# Mutating a minibinder against corrinoid adenosyltransferase

An arginine stood out on one helix of the target, a corrinoid adenosyltransferase from Prevotellaceae, in a site that combined charged helical surfaces with a phenylalanine-bearing loop. The binder was an 81-residue helical miniprotein. All structures and binding outcomes here were computed, not measured.

Target sequence: MVVYTKRGDGGETSLGNGLRVAKDDVRIETNGELDELTSLLGIVTEYAAHDAVLQQQLMDVQQLLMQLMAHVADDTRTVDNAAFEAKVREMERYIDANSPRHAFCFVRPGGNLLTAHLHYARAKTRTCERRLWSLQRTQPISSCCLQFINRLSDFLYVAALQAR

Starting binder: GFGFIEDILNDLAEAAKTMDHPDFKALADAVFAELDAARARLHREARSRRGDAAITDAFDQGDTYINILLIRNRHRVERNQ

Predicted structure:
């Protein structure tokens, strides 16, 4: 496979290679974003050192993200659907127990380093979700993984509010 | 803003306390499914407008709030059925 940087690349890439290159670019970009999120959650875990429950929840998320990255890289790899579904239910229970009961208001990121990094991870999770939806147009993505990534951003939002 | 959605979901969760019609759960599930589908459409529209970071963040926070409402009120309905 040959990658060219500009229009007018050699003819050997004009048909089949063009389609393959475009698909590979979306997978590469998606896994780059997921890897960045996973790394950012590593930083969040360090800031959460005094909260062993949150640390374990985030480490469980990192394991599922690594499984998702393997699935993105090779769509013949299956994911543990039951594990993704169970984590979604766990996050929903957390959200129900810990979300504020007042009317909607926008949250300003910041206040302390844990809160700030949780909000960064929340925003990054949404970016990852958009990449996965883009990828899904050309490659099957398990619906439980899409549910997981969507719910993860909601979980991080509530966790950031709790950490304030 | 979100008051219409909040009112619909609260009314459904309140009805769950006293409703004993055999089709109530199916109706409630259909309402939740329709609201979730509307969220999915808004997600797709937000994706197509990614060029403005402030709009993206505002949309993302609003979407999370709707999702929190859906989660809480689905649990309320489940507890009373």
């Amino acid at each position: 496979m040959v990658v060219y940087t500009k229009r007018g690349d050699g003819g050997e890439t004009s048909l089949g290679n063009g389609l393959r290159v475009a698909k590979d670019d979306v997978r590469i970009e998606t896994n780059g974003e997921l890897d960045e999120l996973t790394s950012l959650l590593g930083i969040v875990t360090e800031y959460a050192a005094h909260d062993a429950v949150l640390q374990q929840q985030l480490m469980d998320v990192q394991q599922l993200l690594m499984q998702l990255m393997a699935h993105v890289a090779d769509d013949t790899r299956t994911v543990d659907n039951a594990a993704f579904e169970a984590k979604v239910r766990e996050m929903e229970r957390y959200i129900d127990a810990n979300s504020p009961r007042h009317a909607f208001c926008f949250v300003r990121p910041g206040g302390n380093l844990l809160t700030a990094h949780l909000h960064y991870a929340r925003a990054k999770t949404r970016t990852c979700e958009r990449r996965l939806w883009s990828l899904q147009r050309t490659q099957p993505i398990s619906s439980c993984c899409l549910q997981f990534i969507n719910r993860l951003s909601d979980f991080l939002y509530v966790a950031a509010l709790q950490a304030r | 803003g979100f008051g219409f959605i909040e009112d619909i979901l609260n009314d459904l969760a309140e009805a769950a306390k006293t409703m004993d019609h055999p089709d109530f759960k199916a109706l409630a599930d259909a309402v939740f499914a329709e609201l979730d589908a509307a969220r999915a459409r808004l997600h797709r529209e937000a994706r197509s407008r990614r060029g403005d970071a402030a709009i993206t963040d505002a949309f993302d926070q609003g979407d999370t709030y709707i999702n929190i409402l859906l989660i809480r009120n689905r649990h309320r309905v489940e507890r009373n059925q």

Each mutant was made from the best design so far, called the parent sequence, and compared with it. Mutations were always in the binder.

## 1. D57->P and I71->V

D57->P with I71->V made predicted binding much weaker, leaving no reliable model of the complex. On binder helix 3, D57 had formed a salt bridge with target R122, and I71 had rested against target E92, I95 and R151. Proline removes the charge and can disrupt a helix, while valine fills less space; either could have been responsible.

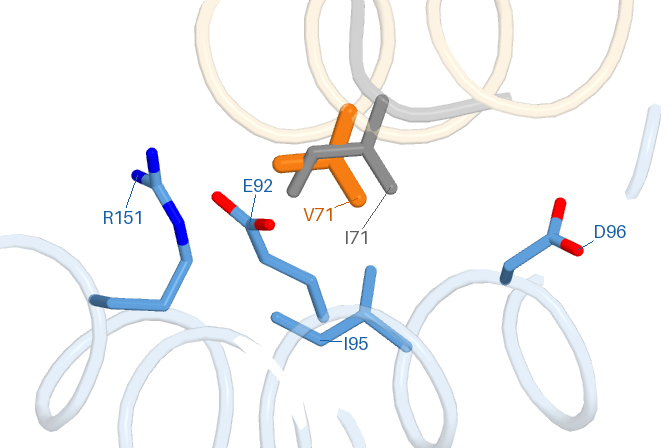
I71->V beside target E92, I95, D96 and R151, with the old side chain gray, the new one orange and target residues blue. Dashes in these pictures mark polar contacts in a single prediction; the description keeps to bonds found in a majority of the models.

## 2. R72->Y

The R72->Y mutant underperformed badly in silico and could not be placed reliably. On helix 3, R72 had lain against target D96 and R101 and hydrogen-bonded to the target's P100 backbone. Arginine's reach and charge probably suited this spot despite the positive neighbor.

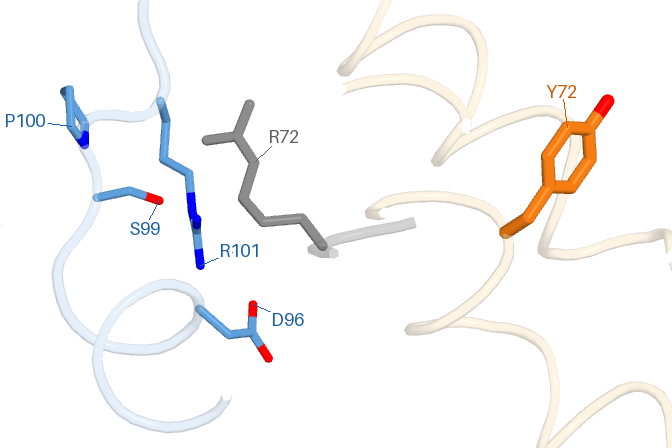
R72->Y laid onto the parent's pose, near target D96, P100 and R101.

## 3. A30->S and R47->K

With A30->S and R47->K, the modelled interaction got stronger, and this mutant became the parent sequence. Position 30, on helix 2, made no lasting target contact with either side chain. In the following loop, K47 kept the contact with target R130, trading a like-charge neighbor, target R137, for target R126 and R130.

Elsewhere, binder R44 met target W133, binder R74 formed a salt bridge with target E92, and the binder's D60 backbone hydrogen-bonded to target R126. These additions may explain the gain, but neither mutation could be credited alone.

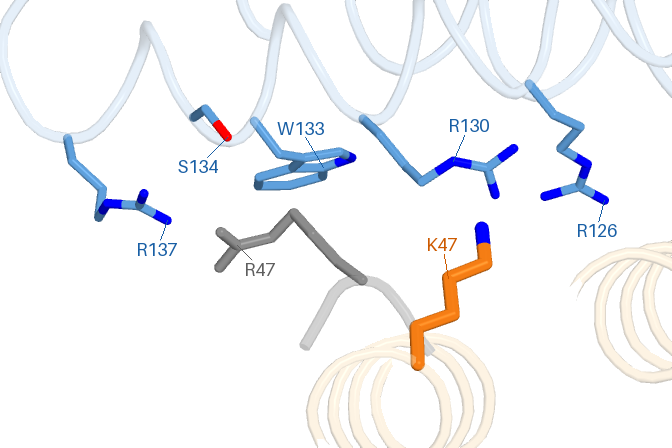
R47->K near target R126, R130, W133 and R137.

## 4. D60->Q and I71->S

Combining D60->Q and I71->S was computed to be highly unfavorable, with no dependable binding mode. Glutamine could not keep the salt bridge from D60, on helix 3, to target R130. Serine offered little to replace isoleucine's nonpolar contact with target I95.

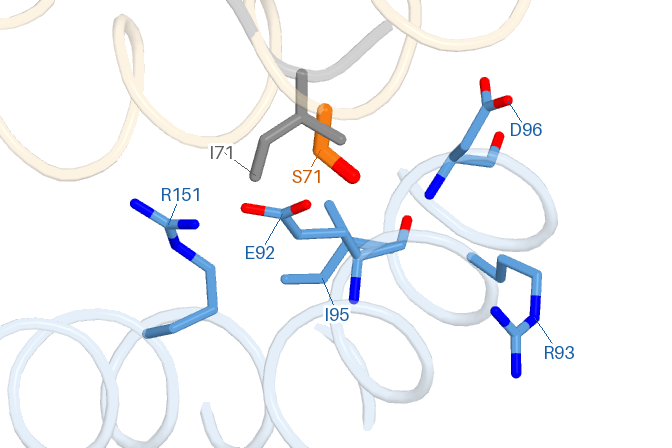
I71->S laid onto the parent's pose, near target E92, I95 and R151.

## 5. F2->H and R39->Y

Predicted binding fell sharply with F2->H and R39->Y, and the complex became uncertain. F2, in the binder's N-terminal loop, had leaned on target F104, a contact that the more polar histidine might make less well. R39, on helix 2, had only grazed target N150.

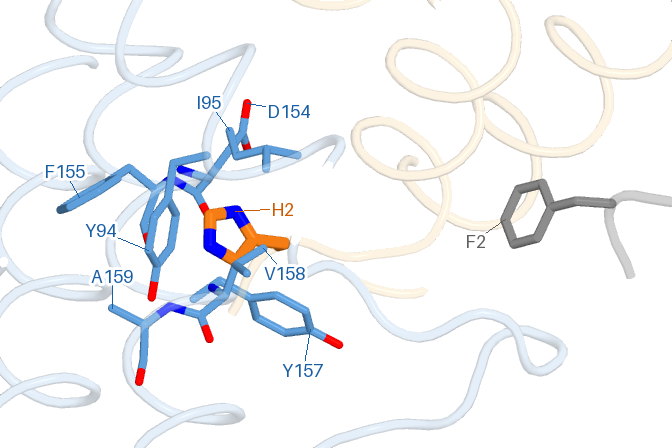
F2->H laid onto the parent's pose, with target I95, Y157 and V158 among the residues drawn.

## 6. D60->E and R72->E

D60->E plus R72->E greatly weakened the modelled interaction, and no convincing arrangement emerged. Glutamate kept the charge at position 60 but lengthened the side chain facing target R126 and R130. At position 72 it put an acid beside target D96 and, like tyrosine, lacked the arginine group suited to bonding with the target's P100 backbone.

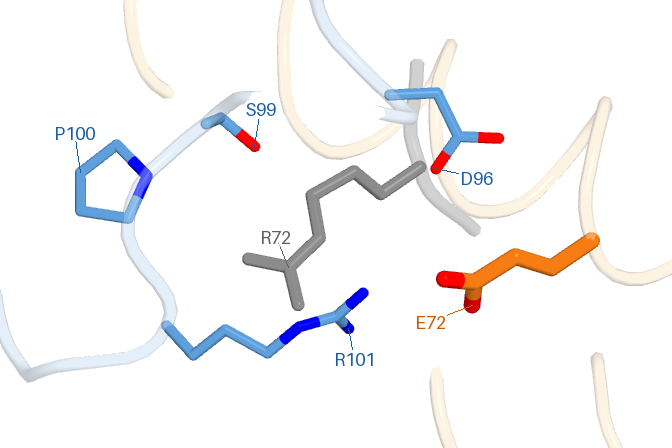
R72->E laid onto the parent's pose, near target D96, P100 and R101.

## 7. T64->S

T64->S underperformed the parent sequence in silico. Serine, on helix 3, preserved the hydrogen bonds to target R126 and D154 and still touched target Y157. However, binder Y65 lost target A103, and binder I68 exchanged target S99 for V158. Threonine's methyl group may have helped seat the helix.

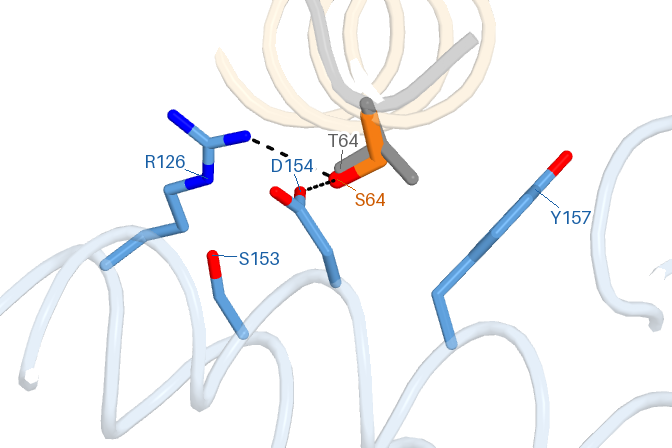
T64->S among target R126, S153, D154 and Y157.

## 8. R44->K and R79->K

R44->K and R79->K together gave far weaker predicted binding and no trustworthy complex. R44, on helix 2, had lain against target W133, while R79, on helix 3, had paired with target D96. Both charges survived, so arginine's flat, hydrogen-bonding tip may have mattered at one or both positions.

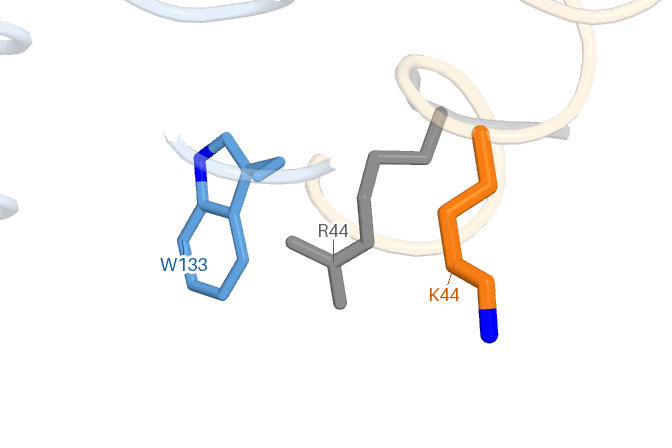
R44->K beside target W133.

## 9. Q61->R and T64->S

The pair Q61->R and T64->S was computed to be very unfavorable, leaving the binder's placement unresolved. Q61, on helix 3, had nestled among target F104, F106, V107 and Y157, hydrogen-bonding to the V107 backbone. T64->S alone had cost less, suggesting that a long, charged arginine fitted this aromatic pocket poorly.

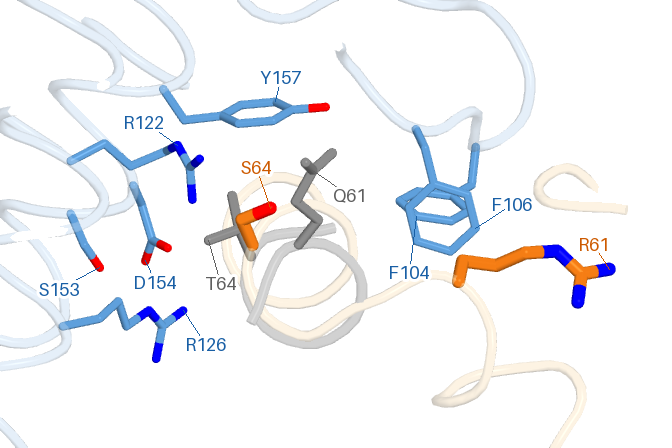
Q61->R and T64->S laid onto the parent's pose, near target F104, F106, D154 and Y157.

## 10. D57->Y and Y65->R

With D57->Y and Y65->R, the modelled interaction got much weaker and lost any well-defined geometry. The mutations removed the acid paired with target R122 and the helix 3 ring that had covered target A103 and F104. Their separate costs remained unknown.

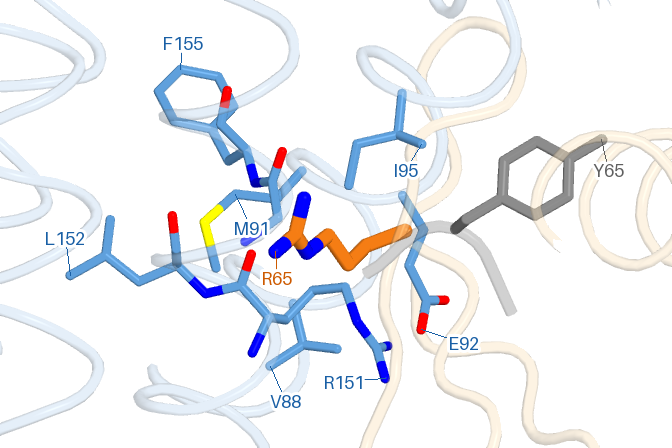
Y65->R laid onto the parent's pose, with target E92, I95 and F155 among the residues drawn.

## 11. H43->Y

H43->Y strengthened predicted binding and was carried into the parent sequence. On helix 2, histidine had only brushed target R126. Tyrosine settled against target R126 and W133 and hydrogen-bonded to target R130. Its larger ring and polar tip apparently suited this patch of arginines and tryptophan.

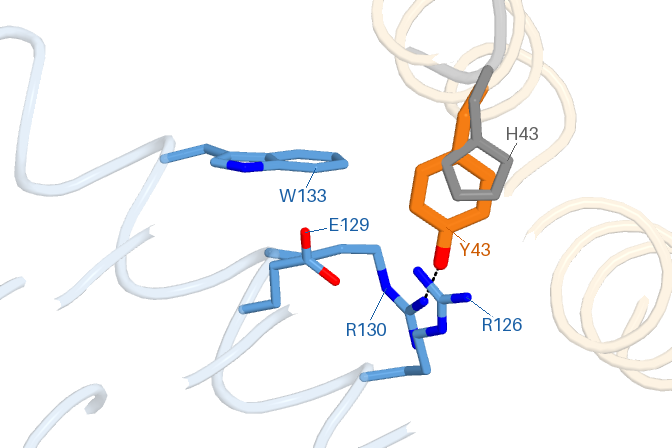
H43->Y among target R126, E129, R130 and W133.

## 12. R39->Y and K47->T

The mutant carrying R39->Y and K47->T underperformed severely in silico, without a reliable docking arrangement. K47 had by then rested on target W133, which threonine might not reach. R39->Y had also appeared in mutant 5, but was never tested alone.

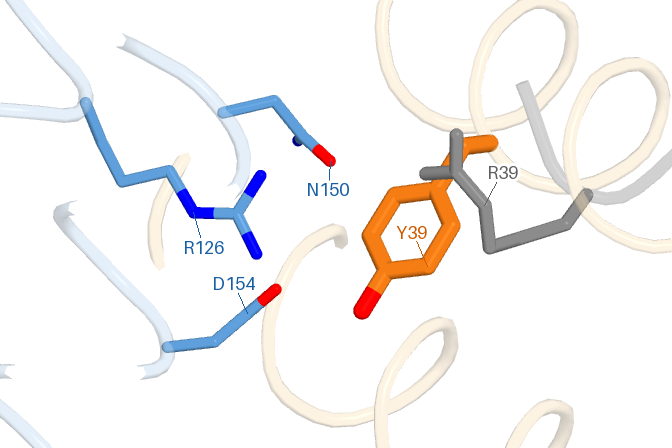
R39->Y laid onto the parent's pose, near target R126, N150 and D154.

## 13. G62->D and H75->R

G62->D with H75->R left predicted binding far weaker and the complex poorly defined. On helix 3, aspartate introduced a charge where glycine had skimmed target F104. H75 had touched target E92 and hydrogen-bonded to target D96. Arginine matched those acids in charge, but perhaps not in shape.

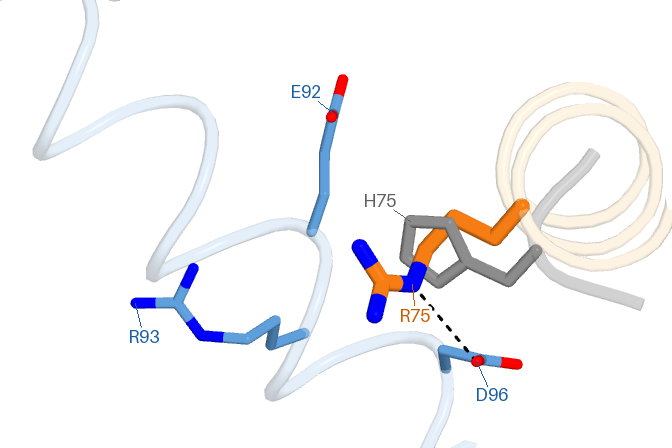
H75->R near target E92, R93 and D96.

## 14. Y43->F and R74->K

Y43->F and R74->K were jointly computed to be strongly unfavorable, and no credible complex remained. Phenylalanine lacked the hydroxyl for the hydrogen bond to target R130. Lysine, on helix 3, may have reproduced the salt bridge with target E92 poorly.

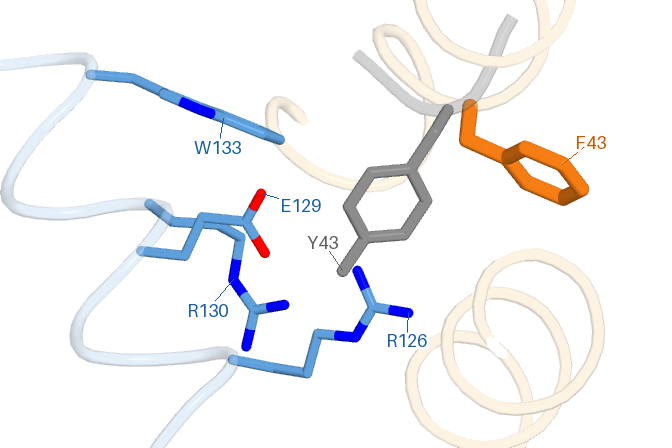
Y43->F laid onto the parent's pose, near target R126, R130 and W133.

## 15. A15->R and G62->A

The mutant with A15->R and G62->A outperformed the parent sequence in silico and replaced it. Neither R15, on helix 1, nor A62 contacted the target persistently. Instead, binder F2 moved from target F104 to F106, binder I5 also reached F106, and binder E6 met F104. Binder Y43 and R44 lost contact with target R126 and W133, respectively.

Alanine favors helices more than glycine does and may have steadied helix 3, though the two mutations were not separated.

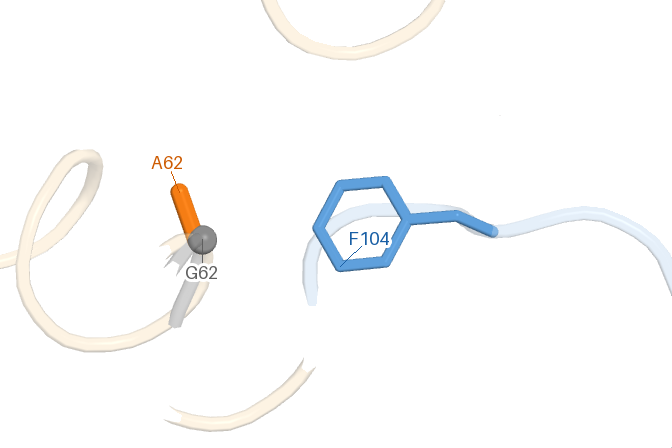
G62->A beside target F104.

## 16. K25->L and A37->R

K25->L and A37->R left predicted binding essentially unchanged, so the parent sequence was kept. Both helix 2 positions lacked steady target contacts before and after, consistent with the neutral result.

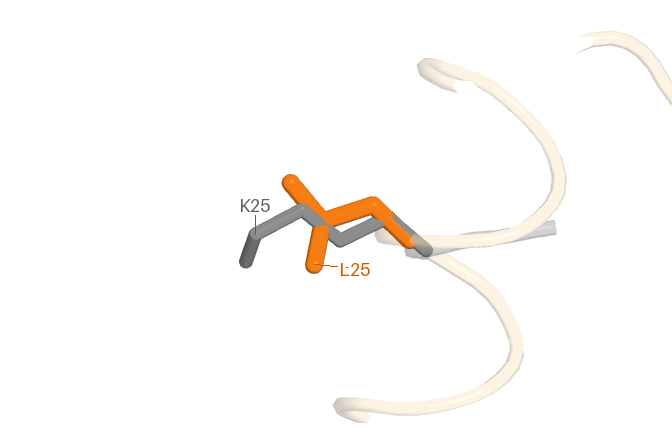
K25->L, with no target residue close enough to draw.

## 17. T18->I and D29->N

After T18->I and D29->N, the modelled interaction got much weaker. Neither position, on helices 1 and 2, held a target contact in either design. Binder D60 lost a salt bridge with target R126, and binder R74 approached the like-charged target R151, yet new hydrogen bonds to R126 also formed. The contacts did not clearly explain so large a drop.

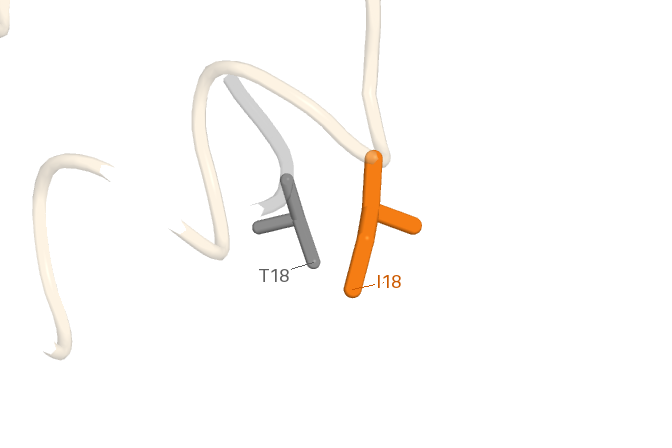
T18->I with the old binder laid onto the new pose, and no target residue close enough to draw.

## 18. L9->D

Predicted binding was far weaker with L9->D. On helix 1, leucine had pressed against target F104, whereas aspartate made no lasting target contact. Binder F2 and I5 lost target F106, although F2 returned to target F104 and binder E6 bonded to its backbone. A charge in this nonpolar patch probably displaced helix 1.

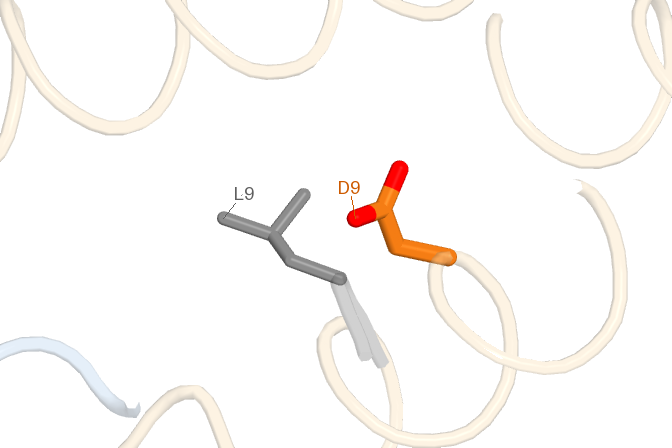
L9->D with the old binder laid onto the new pose, and no target residue close enough to draw.

## What the predictions favored

The best design was mutant 15, carrying A15->R, A30->S, H43->Y, R47->K and G62->A. It far outperformed the starting binder in silico, with a confidently modelled interface.

Final binder: GFGFIEDILNDLAERAKTMDHPDFKALADSVFAELDAARARLYREAKSRRGDAAITDAFDQADTYINILLIRNRHRVERNQ

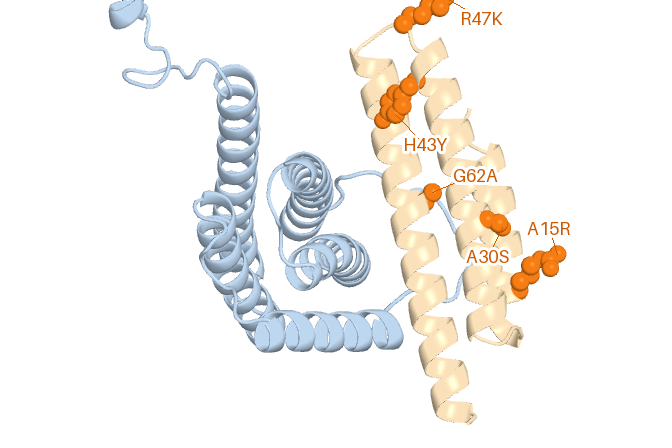
The final complex, with the target pale blue, the binder pale orange and side chains that differ from the start as orange spheres.

Binder helix 3 carried most of the interface. The predictions favored acids at binder positions 57, 60 and 63, facing target R122, R126 and R130. In the middle, binder Q61 bonded to the target's V107 backbone, and binder T64 and N67 to target D154, with threonine preferred over serine. Further along, binder I68 and I71 covered target I95, while binder R72, R74, H75 and R79 met the acidic patch of target E92 and D96.

Target F104 and F106 drew nonpolar or aromatic partners, chiefly binder F2, I5, L9 and Y65. Tyrosine at binder position 43 helped when introduced, though it held no steady contact in the final model.

The clearest things to avoid, each tested alone, were L9->D, R72->Y and T64->S. Paired mutations also cautioned against removing the helix 3 acids, shrinking binder I71 or assuming that lysine could replace an interface arginine. Even distant mutations could change predicted binding substantially.